# Substitutions in a minibinder against a PadR-domain protein

Our target is the transcription regulator PadR N-terminal domain-containing protein from Streptosporangiaceae.

Target sequence: MSLLTKPRTLAGITGTRPMRRVLLALLTDATNLSGLILSQLAGISPARVYICLDQLELEGWITGTWQNAPYPRRRFYQLTPAGWSNAYELLGLDRSEARRG

Starting minibinder: NPSSLGNWTPEEIDAKVQQFKRALEDLRRKAASGDPRGAARAFGRIQNVLLQTRSEMPPEAKRRFLRDVGKLVQ

Predicted complex (target, then binder):
Amino acid sequence: MSLLTKPRTLAGITGTRPMRRVLLALLTDATNLSGLILSQLAGISPARVYICLDQLELEGWITGTWQNAPYPRRRFYQLTPAGWSNAYELLGLDRSEARRG
Amino acid sequence: NPSSLGNWTPEEIDAKVQQFKRALEDLRRKAASGDPRGAARAFGRIQNVLLQTRSEMPPEAKRRFLRDVGKLVQ
Repeated sequence: MSLLTKPRTLAGITGTRPMRRVLLALLTDATNLSGLILSQLAGISPARVYICLDQLELEGWITGTWQNAPYPRRRFYQLTPAGWSNAYELLGLDRSEARRG
Repeated sequence: NPSSLGNWTPEEIDAKVQQFKRALEDLRRKAASGDPRGAARAFGRIQNVLLQTRSEMPPEAKRRFLRDVGKLVQ
């Protein structure tokens, strides 16, 4: 049994394990991604992915657009400029991890 | 050439994972020592690895890469 570490929260998003995996997948594919592709890339169930995407979209980290198609319509997602910066920071992957005096 | 279309071997994918890991370890080390320019360089290397993943890895290779680097980010 291991101790649970409380996840970071940045700009309204809490870095839970599913959230971190979704964000990492988004960082490795800058093109429009559907929730199903994100589920496969992140290794997270589609239900968990859609919960994460809803939260990210609400907080302005991603935008979603509907495919202009008669059937079936898919929603595609991409990181906003703020989402790119926030994703790197939340995951501990950017220079903001450097100590400040 | 068993991968005539530029498919990645497991060894090449693992090498990219190690590149990512080394850059992340360097970033963490620079963050702990309060070296913002060193941290920025390590960040740049992380970005370069992810850029190569986006532009060069087919989906199967990308899934393997993301599975392994996901363990490092947690």

All structures and outcomes here are model predictions, untested by experiment.

## Helix 1 and the target's loop

We begin with A31E/S33A, a variant that should bind far more tightly than the starting design. In the binder's helix 1, Ala31 rests against target Glu97 and Ala98. Glu31 instead meets target Arg95 and Ser96, hydrogen-bonding to the serine's backbone and side chain. Position 33 has no lasting contact before or after, so those bonds are the likelier explanation, though the substitutions are not separated. Both carry forward into our best design so far, the incumbent.

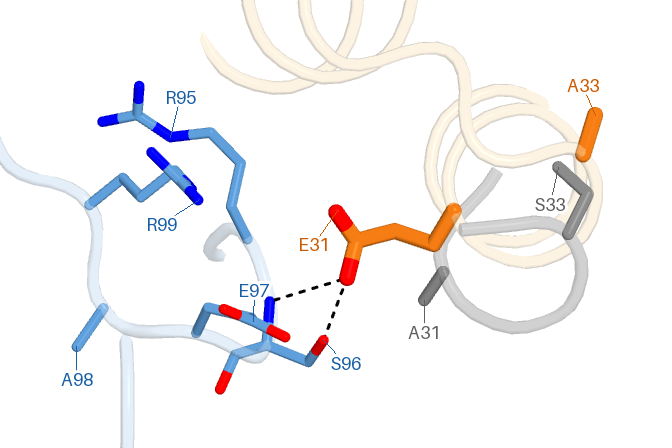
Here is A31E/S33A near target Arg95 to Arg99, with old side chains gray, new ones orange and target residues blue. Here and below, any dashes link polar atoms that lie close in one sampled model; the text counts only contacts that most of the models share.

## Helix 3 and the target's helices

Next we evaluate L66D, and predicted binding is far weaker than the incumbent's. Leu66, in binder helix 3, nestles among target Leu24, Ala25, Thr28 and Leu41. With aspartate, the binder cannot be placed reliably, probably because burying a charge in this largely nonpolar patch is costly.

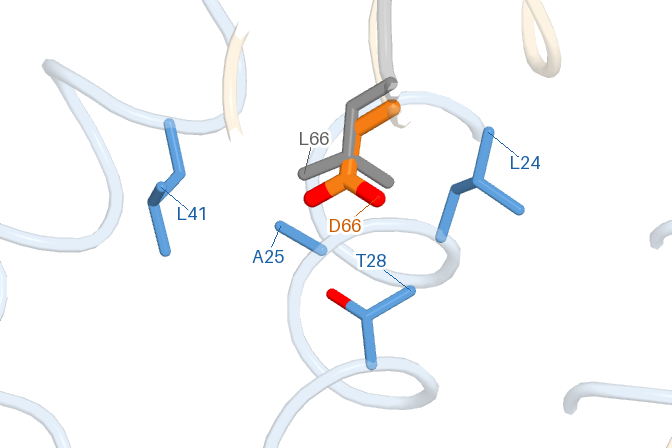
L66D is overlaid on the earlier pose beside target Leu24, Ala25, Thr28 and Leu41.

L66S is predicted to be strongly affinity-reducing. Serine brings no charge to that patch, yet no dependable complex emerges. This suggests that losing leucine's nonpolar bulk is damaging in itself.

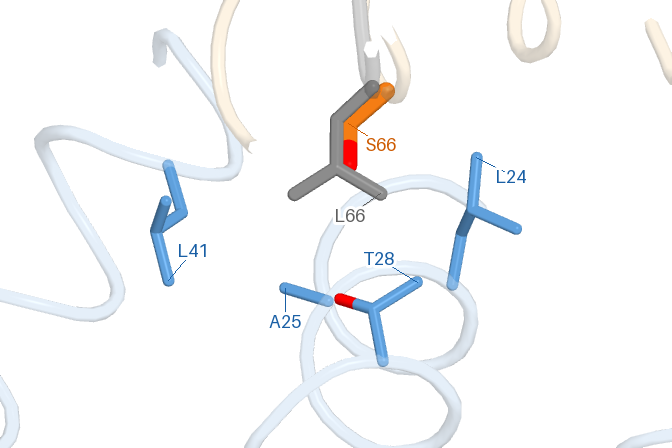
L66S appears with target Leu24, Ala25, Thr28 and Leu41.

What K62L does to modelled binding is reduce it sharply. Binder Lys62, also in helix 3, forms a salt bridge with target Asp29, hydrogen-bonds to the Thr28 backbone and leans on Thr28 and Leu41. Leucine can make neither polar interaction, which may explain why the binder docks differently, with Leu62 against target Leu58.

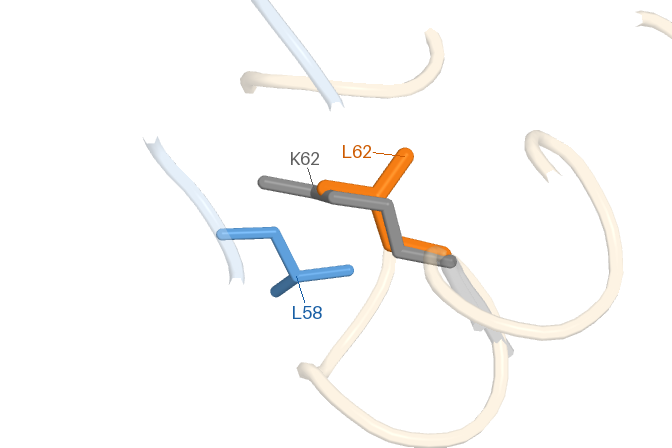
K62L is shown near target Leu58, with the old binder overlaid on the new pose.

## Around the target's Tyr88 and loop

For F43W, affinity is estimated to be far lower than the incumbent's. Phe43, in binder helix 2, fits against target Tyr88, Leu93 and Asp94. Tryptophan leaves the docking uncertain; although aromatic, it is perhaps too large for this space.

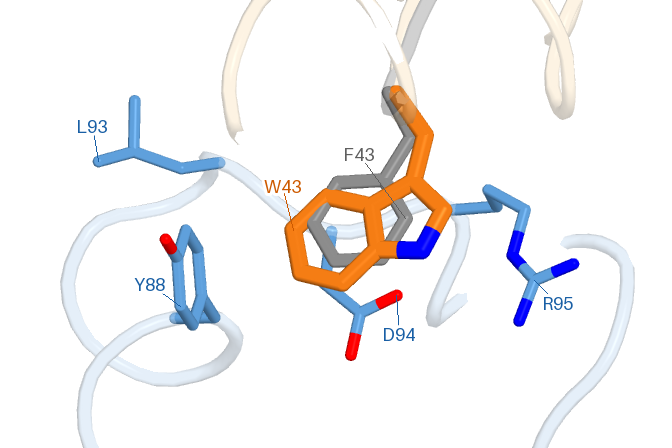
F43W appears with target Tyr88, Leu93, Asp94 and Arg95.

Now it is E31L on trial, and we get a far looser predicted binder. A leucine side chain cannot reproduce binder Glu31's hydrogen bonds to target Ser96, and no convincing arrangement is found. This stretch of loop seems to want a polar partner.

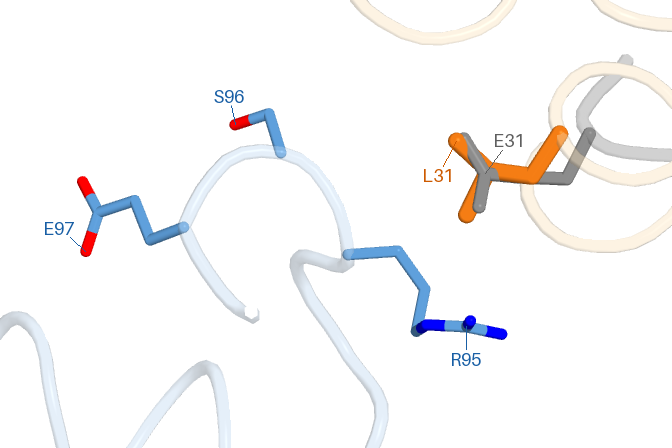
E31L is shown beside target Arg95, Ser96 and Glu97.

The E31D variant should bind more tightly than the incumbent. Binder Asp31 keeps the contacts with target Arg95 and Ser96 and the bond to the Ser96 backbone, while trading the bond to the serine side chain for a backbone hydrogen bond with Arg99. The shorter acid may fit the loop more comfortably. This becomes the incumbent.

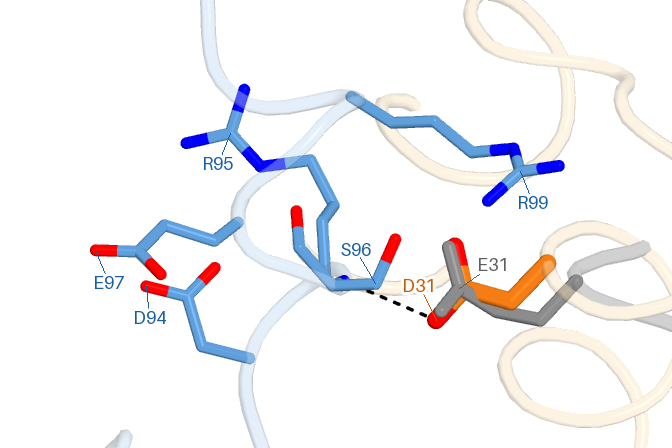
E31D appears with target Asp94, Arg95, Ser96, Glu97 and Arg99.

## Across the binder's helical face

We evaluate F20L/R54Y next, and computed binding is much weaker. Binder Phe20, in helix 1, contacts target Leu93, while Arg54, in helix 2, lies along target Thr28, Asp29 and Ala30. The variant has no trustworthy placement. Losing the ring at 20 or the positive charge near Asp29 could each be responsible.

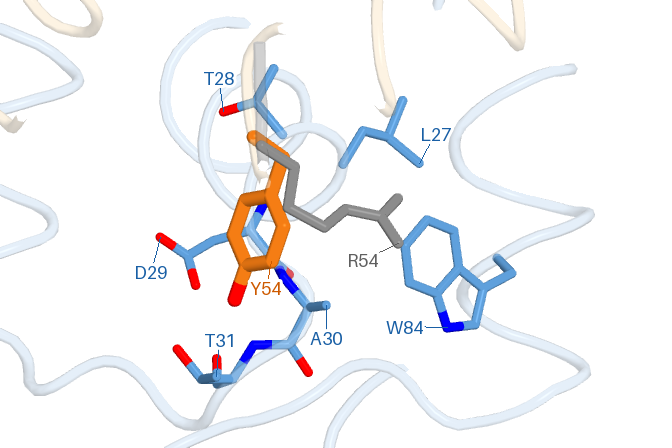
R54Y is overlaid on the earlier pose near target Thr28, Asp29, Ala30 and Trp84.

The prediction for F43W/F65I is a large loss of affinity. Binder Phe43 sits against target Tyr88 and Leu93 through Arg95, whereas Phe65, in helix 3, only grazes target Thr28. The docking becomes unclear, as with F43W alone, so we learn little about Ile65.

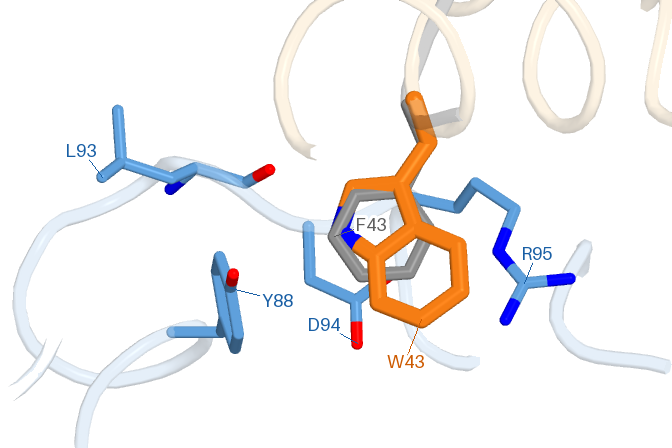
F43W is overlaid on the earlier pose beside target Tyr88 and Leu93 to Arg95.

The expected effect of D31A/G70L is to reduce binding. Binder Ala31 gives up the aspartate's hydrogen bonds and returns to target Glu97 and Ala98. In helix 3, Leu70 settles against target Arg21 and Leu24, which glycine hardly reaches. Plausibly the added packing fails to repay the lost bonds, but neither substitution is tried alone.

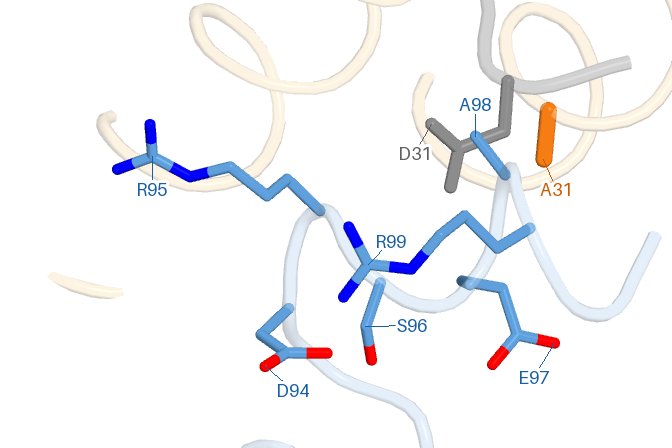
D31A is shown along target Asp94 to Arg99.

With A39L, estimated affinity falls far below the incumbent's. Ala39, in binder helix 2, just brushes target Arg95, and leucine yields no reliable complex. So slight a contact does not explain the loss, though there may be no room for a larger side chain.

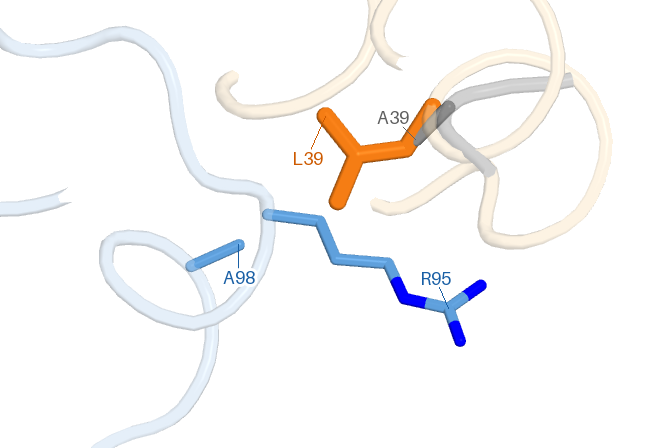
A39L appears near target Arg95 and Ala98.

Now it is T53V being evaluated, and the result is a tighter predicted binder. Thr53, in binder helix 2, only skims target Thr28, while valine makes steady contact. Swapping a hydroxyl for a methyl preserves the branched shape and probably improves nonpolar packing. We carry Val53 into the incumbent.

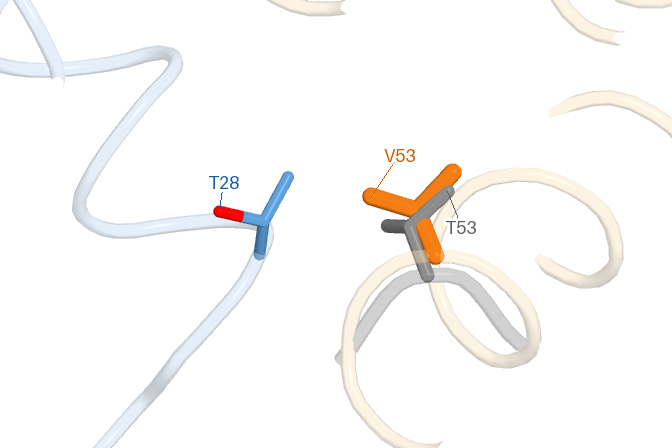
T53V is shown beside target Thr28.

The F43M variant should bind far less tightly than this incumbent. Binder Met43 still reaches target Tyr88 and Asp94 but loses Leu93 and Arg95, and binder Val73 also loses target Leu93. A flexible hydrophobic chain apparently cannot replace the flat phenyl ring.

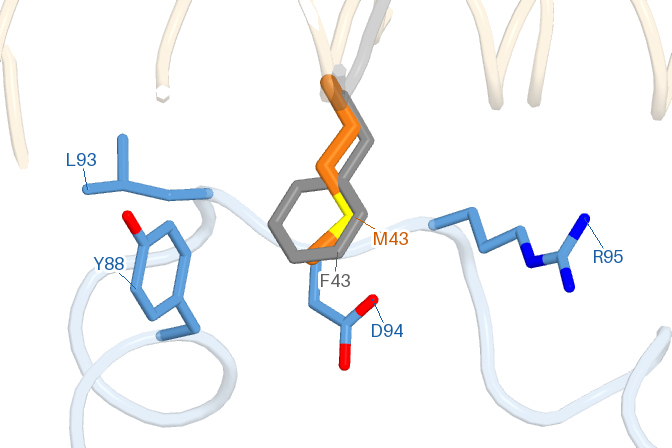
F43M appears with target Tyr88, Leu93, Asp94 and Arg95.

## The polar rim and the nonpolar core

We evaluate D31K/V73D, and modelled binding is far weaker. Binder Lys31 keeps a hydrogen bond to the target's Ser96 backbone and adds a salt bridge and a backbone bond to Asp94. In the binder's terminal loop, Asp73 gains a salt bridge with target Arg20 but loses valine's backbone bond to it and the contact with target Leu93. Binder Leu27 also parts from target Arg95. New salt bridges, it seems, need not compensate for lost packing.

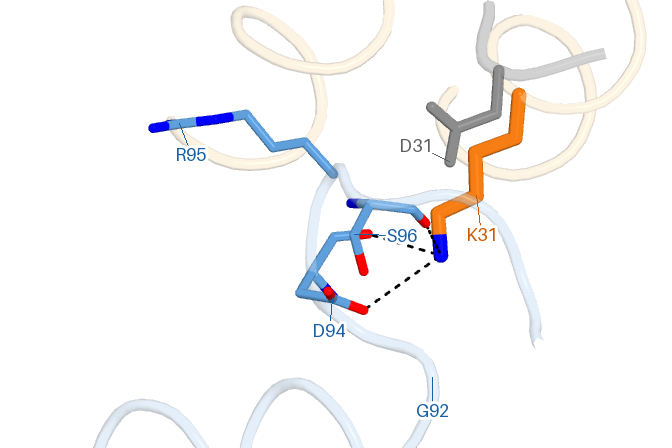
D31K is shown with target Gly92, Asp94, Arg95 and Ser96.

P36Q/F43L comes out as strongly affinity-reducing in the prediction. In binder helix 2, Gln36 reaches target Glu97, where proline has no regular partner, and binder Ala40 gains target Arg95 as binder Leu27 loses it. Of phenylalanine's target partners, Leu43 retains only Tyr88. That echoes F43M and is a likely cause, though Gln36 may contribute.

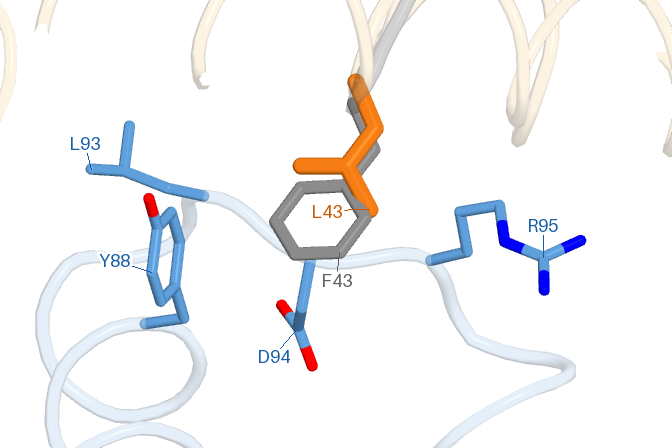
F43L appears with target Tyr88, Leu93, Asp94 and Arg95.

What R28E/R63Q does to predicted binding is reduce it. In binder helix 1, Arg28 has no stable target contact, while Glu28 forms a salt bridge with target Arg95. In helix 3, Gln63 keeps arginine's contacts with target Gln40 and Leu41 and adds a hydrogen bond to the Gln40 backbone. Binder Val73 does lose target Leu93, but the contacts offer no clear explanation.

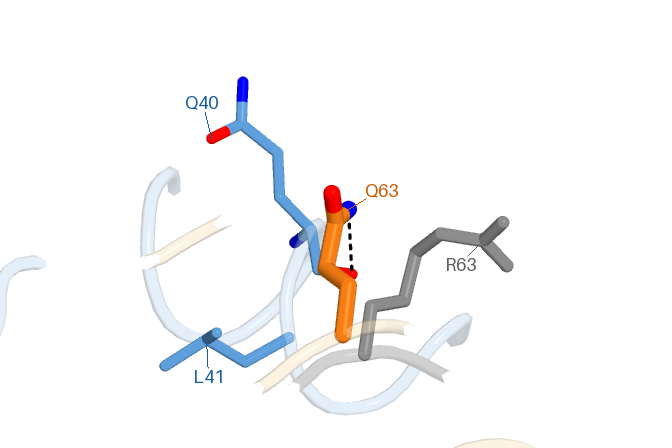
R63Q is shown beside target Gln40 and Leu41.

The affinity of A39W/L66W is estimated to be much lower than the incumbent's. Bulky rings replace a small side chain near target Arg95 and the leucine facing target Leu24, Ala25, Thr28 and Leu41. The binder finds no settled position, and crowding at either site could be why.

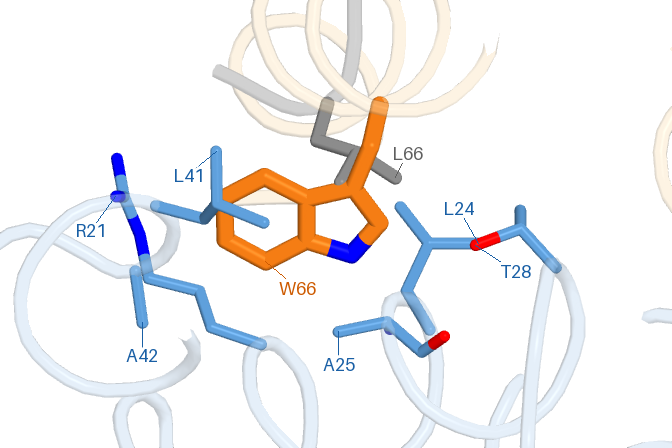
L66W appears among target Arg21, Leu24, Ala25, Thr28, Leu41 and Ala42.

Here it is P36E/L66E on trial, giving a far looser binder in the model. Binder Pro36 has no consistent target contact, while Leu66 fills the target's nonpolar patch around Leu24 and Leu41. No credible docking results. By analogy with L66D we suspect the charge at 66, without clearing Glu36.

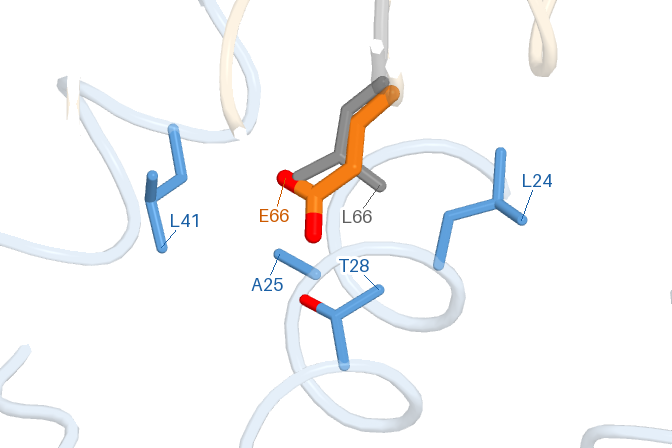
L66E is overlaid on the earlier pose beside target Leu24, Ala25, Thr28 and Leu41.

## The whole interface

The best design overall is A31D/S33A/T53V relative to the start. It is predicted to bind far more tightly, and its interface is modelled with confidence.

Final sequence: NPSSLGNWTPEEIDAKVQQFKRALEDLRRKDAAGDPRGAARAFGRIQNVLLQVRSEMPPEAKRRFLRDVGKLVQ

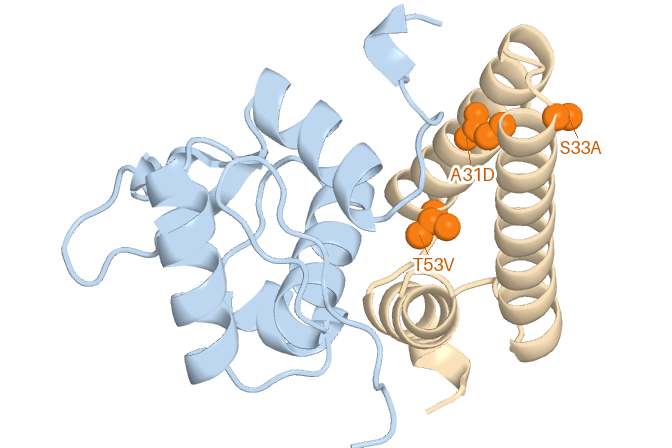
The final complex shows the target in pale blue, the binder in pale orange and the side chains changed from the start as orange spheres.

So what does this target want? The predictions favor closely fitted hydrophobic anchors: phenylalanine at binder position 43, against target Tyr88 and the following loop, and leucine at 66, against target Leu24, Ala25, Thr28 and Leu41. Binder Phe20, Leu24, Leu27, Ile46 and Val73 gather around target Leu93, although none is varied alone.

Around that core, they favor an acid at 31, preferably aspartate, to hydrogen-bond with target Ser96; lysine at 62 to pair with target Asp29; valine at 53 beside target Thr28; and a small alanine at 39. They disfavor polar or acidic side chains at 66, replacing the phenyl ring at 43, and leucine at 31, 39 or 62. They also caution against adding salt bridges at the rim when existing packing is lost along the way.